The target is an acyl carrier protein from Micromonosporaceae: MSTDELLALIAAGIADVTGRPAPALTVDADLAALGLDSLQALELVAWAEERLRVRVPDEELATIRSIGDLSGVLAARLPAGTP

The starting design is a 69-residue minibinder: SRREKMRKIDAFIRLKRIFEAGSVNPEELLEIVERNLREMAQEEGLDDVDYQFIKVLEEIYAGLQRVLN

The site on the target is a hydrophobic patch, including L39, L42 and L61, bordered by acidic residues such as D16, D37, E49, E50 and D58. The binder's first helix lays A11, F12, L15 and I18 against the patch and meets the acids with R3, R7, R14 and R17. Its second helix sits beside target D37, S38 and L39.

All structures and binding effects here come from computation rather than measurement. Each design adds mutations to the reference, the best binder so far, and is compared with it.

R17K+R35S is evaluated for its effect on binding, and the predicted call is neutral. Lysine keeps the salt bridge from binder position 17 to target D58, while serine gives up the one from position 35 to target D37. That second bridge therefore seems dispensable. The starting design remains the reference.

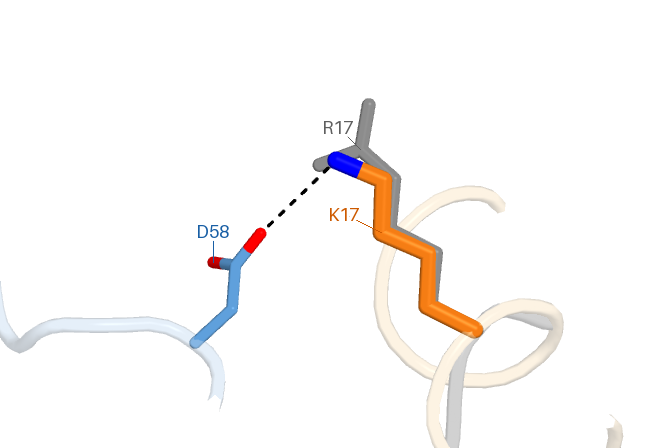
R17K beside target D58, with the old side chain in gray, the new one in orange and the target in blue. Only one of the repeated predictions is pictured each time, with dashes for its possible hydrogen bonds; a bond that most other predictions lack is treated as absent in the text.

In this model, R14W+E28V appears to leave the binder far worse at binding the target. In the reference, binder R14 forms salt bridges with target E49 and D58, hydrogen-bonds to the backbone of V56 and rests against R55 and L61. Binder E28 hydrogen-bonds to target S38. The variant cannot be placed reliably, so blaming the loss of this polar chemistry is only an inference.

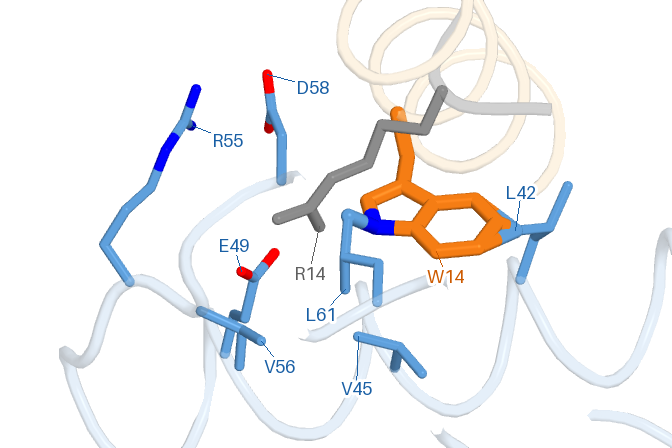
R14W among target residues including E49, R55, V56, D58 and L61.

D10R+R14N is predicted to weaken binding greatly. Binder position 10 trades its salt bridge with target R55 for contact with A46. The short, neutral asparagine at 14 still touches target L61 but makes none of arginine's polar links. Binder K8, E28 and I32 also lose contacts, suggesting a disturbance across the interface.

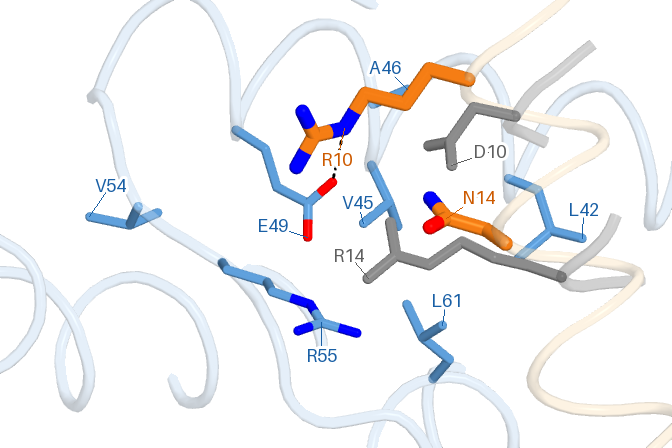
D10R+R14N with target residues including A46, E49, R55 and L61.

According to the prediction, I18L makes the binder better at holding the target. Isoleucine at this first-helix position lies against target L42 and L61; leucine keeps both and also reaches A62. The two side chains are the same size but branch at different carbons, so the gain probably comes from shape. I18L enters the reference.

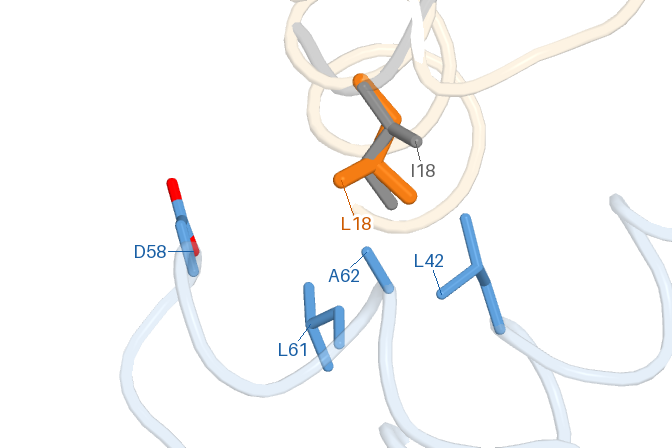
I18L beside target L42, D58, L61 and A62.

For I9L+S23K, the computed call on binding is favorable. Binder position 9 has no lasting contact with the target before or after. In the binder's loop, S23 only grazes target A62, whereas the longer lysine settles against it, and binder L18 gives up its own contact there. Lysine is the more visible candidate, but an effect of L9 within the binder cannot be excluded. Both mutations carry forward.

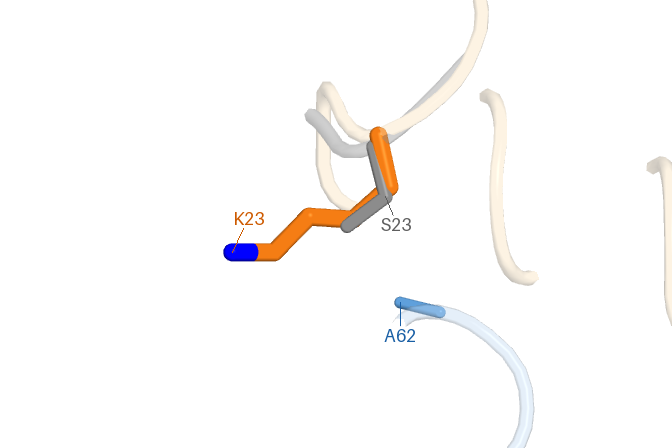
S23K beside target A62.

R17L appears in the model to leave the binder no better or worse at binding. The salt bridge to target D58 gives way to a glancing touch. Binder R14 also pairs with that aspartate, which may be why the loss costs so little. The reference keeps R17.

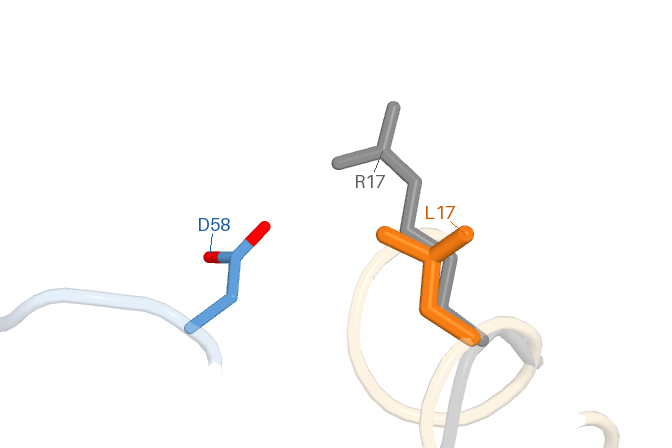
R17L beside target D58.

F12Y weakens predicted binding. Both rings lie against target L39, so the contacts do not explain the difference. One possibility is that tyrosine's hydroxyl is poorly accommodated in hydrophobic surroundings. The mutation is set aside.

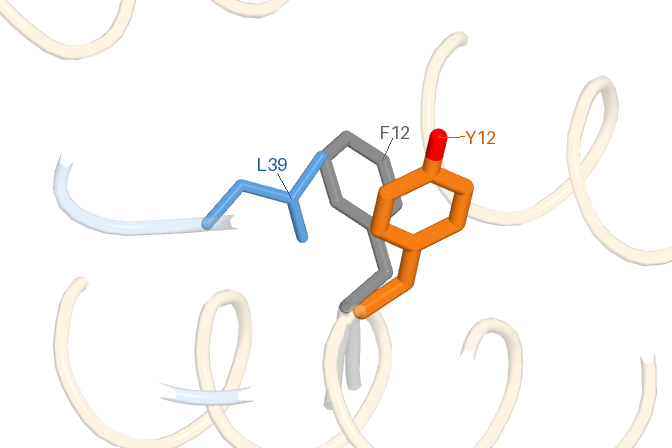
F12Y beside target L39.

By the prediction, R7Y makes the binder far worse at holding the target. Arginine forms salt bridges with target D16 and E50 while lying along A46 and W47. Tyrosine keeps that packing and hydrogen-bonds to target E50 and R51, but the bridges are gone, and binder R3 and E28 lose some contact too. Neutral hydrogen bonds seem a poor substitute for positive charge at this acidic edge.

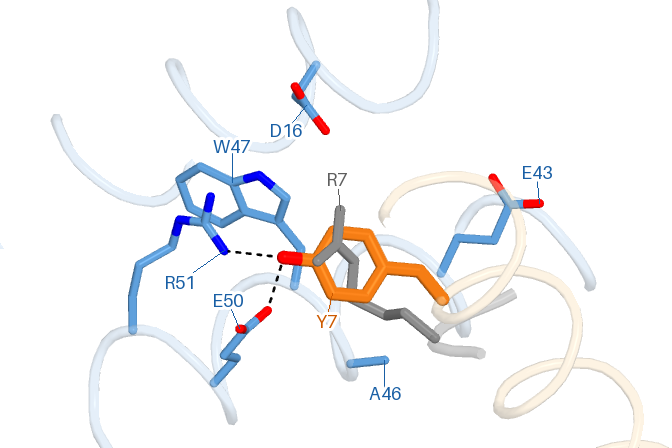
R7Y with target D16, E43, A46, W47, E50 and R51.

A11Q+R14K is evaluated, and the predicted effect on binding is strongly unfavorable. Binder A11 sits against target L42 and E43, and glutamine retains only L42. Lysine at 14 keeps the bridge to target D58 but loses E49 and the V56 backbone, while binder R3 lets go of target E50. Charge alone may not replace arginine's broad, branched tip, although the added bulk at 11 could also be responsible.

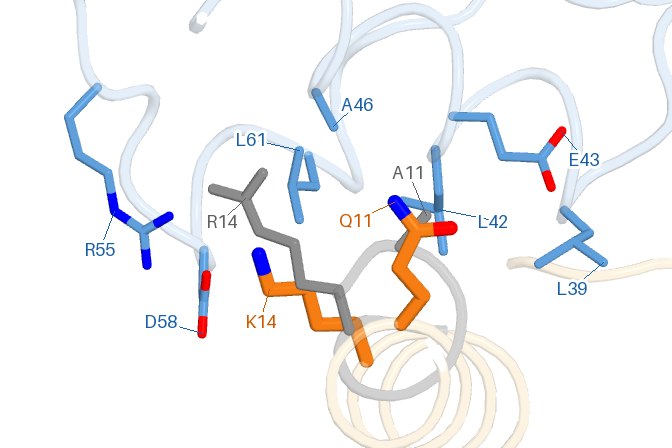
A11Q+R14K with target residues including L42, E43, D58 and L61.

In this model, R14Y+L18M leaves the binder much worse at binding. Tyrosine removes the charge that pairs with target E49 and D58, and methionine puts a more flexible chain where leucine meets target L42 and L61. No dependable bound arrangement emerges, so the new contacts are unknown. The earlier designs make position 14 the likelier cause.

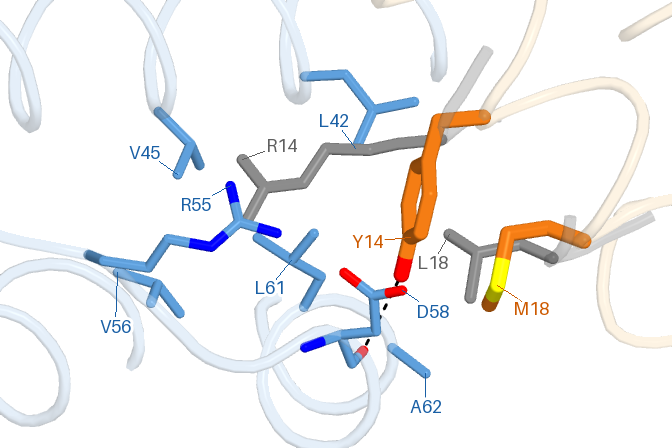
R14Y+L18M with target residues including L42, V56, D58 and L61.

A11L+K23Y is expected to weaken binding sharply. Locally little changes: leucine still meets target L42 and E43, and tyrosine still meets target A62. Toward the start of the first helix, however, binder R3 and R7 lose their packing against target E50 and A46, respectively. A larger residue at 11 may prop the helix away, though the pair does not isolate that effect.

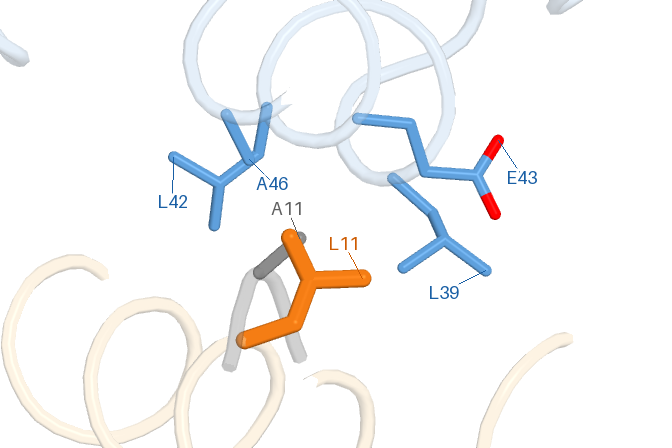
A11L beside target L39, L42, E43 and A46.

According to the prediction, E28L makes the binder worse at holding the target. From the second helix, glutamate hydrogen-bonds to both the side chain and the backbone of target S38. Leucine's side chain can make neither bond and finds no stable contact instead. Since this mutation comes alone, it is good evidence that the polar link contributes, and E28 stays.

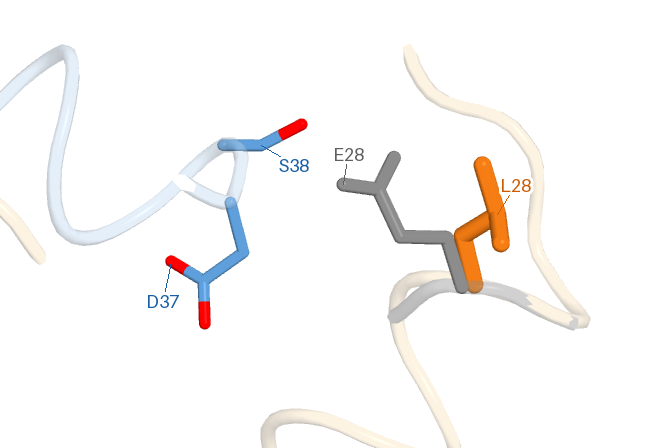
E28L beside target D37 and S38.

For R3K, the computed call on binding is neutral. Lysine preserves the salt bridge with target E50 and loses only the packing against it. A positive charge seems to be enough at this end of the helix. The reference is unchanged.

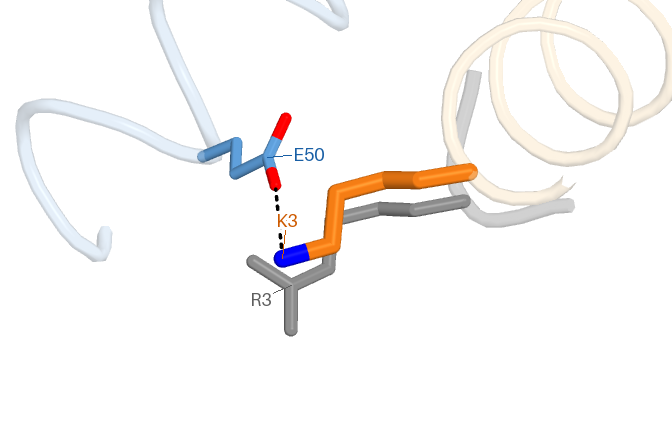
R3K beside target E50.

In the model, F12A+N36Q appears to leave the binder better at binding. Alanine barely reaches target L39, which phenylalanine covers in the reference, but the longer glutamine at 36 turns a marginal contact with that leucine into proper packing. Binder F53, on the third helix, now meets it too, while binder E28 loses its bond to the target S38 backbone. The benefit plausibly comes from repacking around target L39, and neither mutation can claim it alone. Both join the reference.

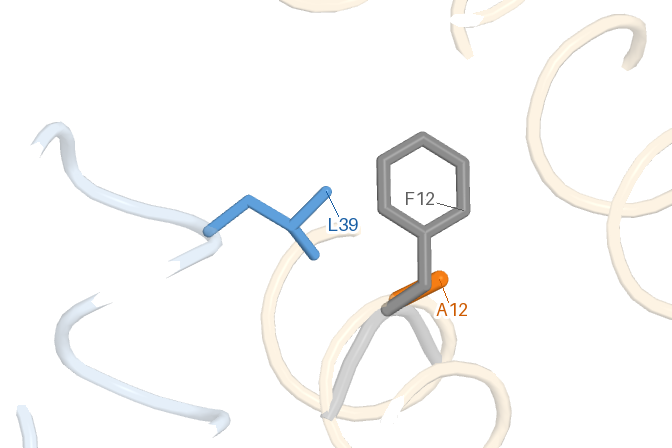
F12A beside target L39.

D10E leaves predicted binding essentially unchanged. Either acid forms a salt bridge with target R55 while lying near the like charge of target E49. The extra carbon apparently does little to that balance of attraction and repulsion, and D10 stays.

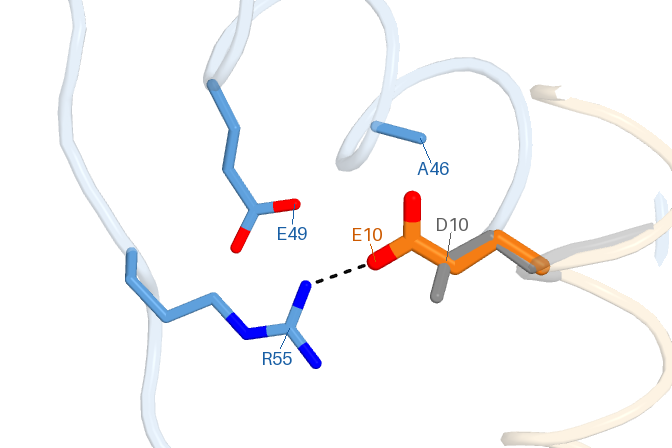
D10E with target A46, E49 and R55.

R35N+Q36V is predicted to make the binder no better or worse at holding the target. Asparagine drops the bridge to target D37, and valine only brushes target L39. This again suggests that binder R35 is optional, and it cautions against crediting Q36 alone for the earlier gain. Neither mutation is kept.

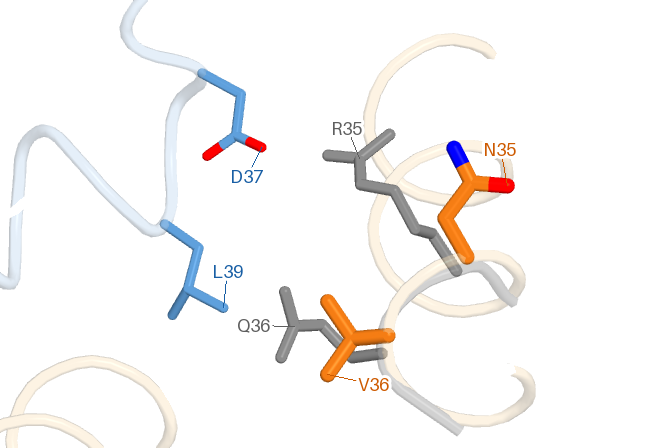
R35N+Q36V beside target D37 and L39.

A12M+R35H is evaluated, and the modelled effect on binding is neutral. Methionine restores packing from position 12 onto target L39, but binder F53 loses its contact there, as though the two compete for space. Histidine makes no lasting contact with target D37. Elsewhere, binder E28 regains the target S38 backbone and binder L18 leaves target L42. These changes may offset one another, and the reference stands.

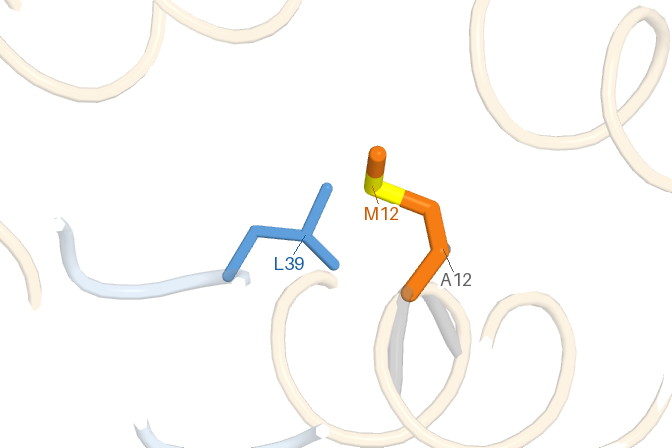
A12M beside target L39.

In this model, A11F+R14V appears to leave the binder far worse at binding. A large ring replaces the methyl group facing target L42 and E43, and valine has neither the reach nor the charge to pair with target E49 and D58. Either could be damaging, but the variant's position on the target is too uncertain to tell.

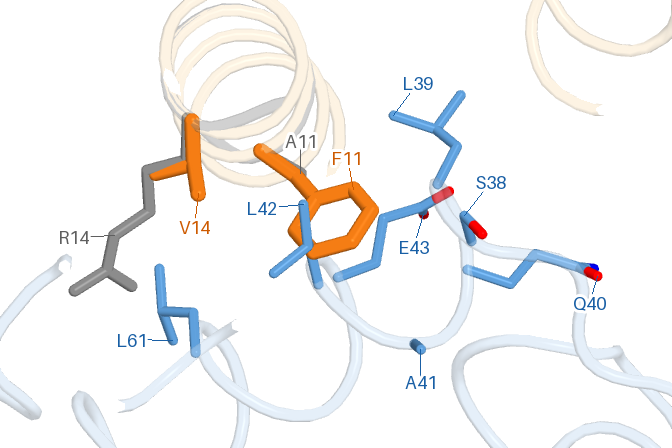
A11F+R14V laid onto the reference's pose, with target residues including L39, L42, E43 and L61.

The best design overall carries I9L+F12A+I18L+S23K+N36Q, has a confidently modelled interface and is predicted to bind far better than the start: SRREKMRKLDAAIRLKRLFEAGKVNPEELLEIVERQLREMAQEEGLDDVDYQFIKVLEEIYAGLQRVLN

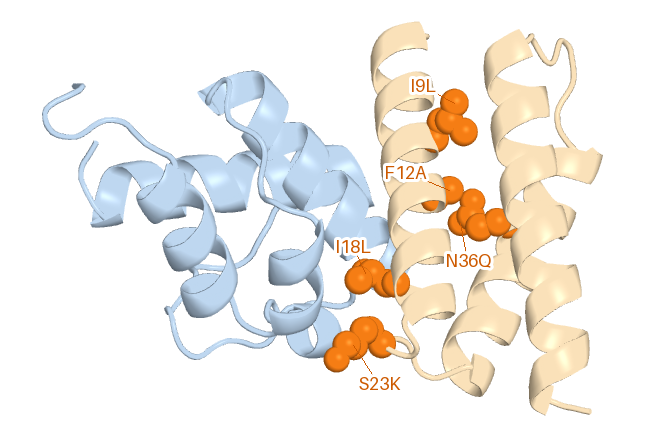
The final complex, with the target in pale blue, the binder in pale orange and the side chains that differ from the start as orange spheres.

Against this target, the predictions favor a first helix with arginine at binder positions 7 and 14, the former pairing with target D16 and E50, the latter with target E49, D58 and the V56 backbone. Between them, position 11 seems best kept as small as alanine. The case for R7 rests on a lone mutation, whereas R14 and A11 are only changed in pairs, although every such pair fares far worse.

Around that core, the predictions favor leucine at binder position 18 against target L42 and L61, and glutamate at 28 to hydrogen-bond with target S38. Binder K23 with L9 is favored as a pair, as is A12 with Q36, a combination in which binder F53 joins L15 and I32 around target L39. Binder positions 3, 17 and 35 tolerate the substitutions tried, and position 10 accepts either acid. The changes to avoid are replacing binder R7 or R14, adding bulk at 11, placing tyrosine at 12 and making position 28 hydrophobic.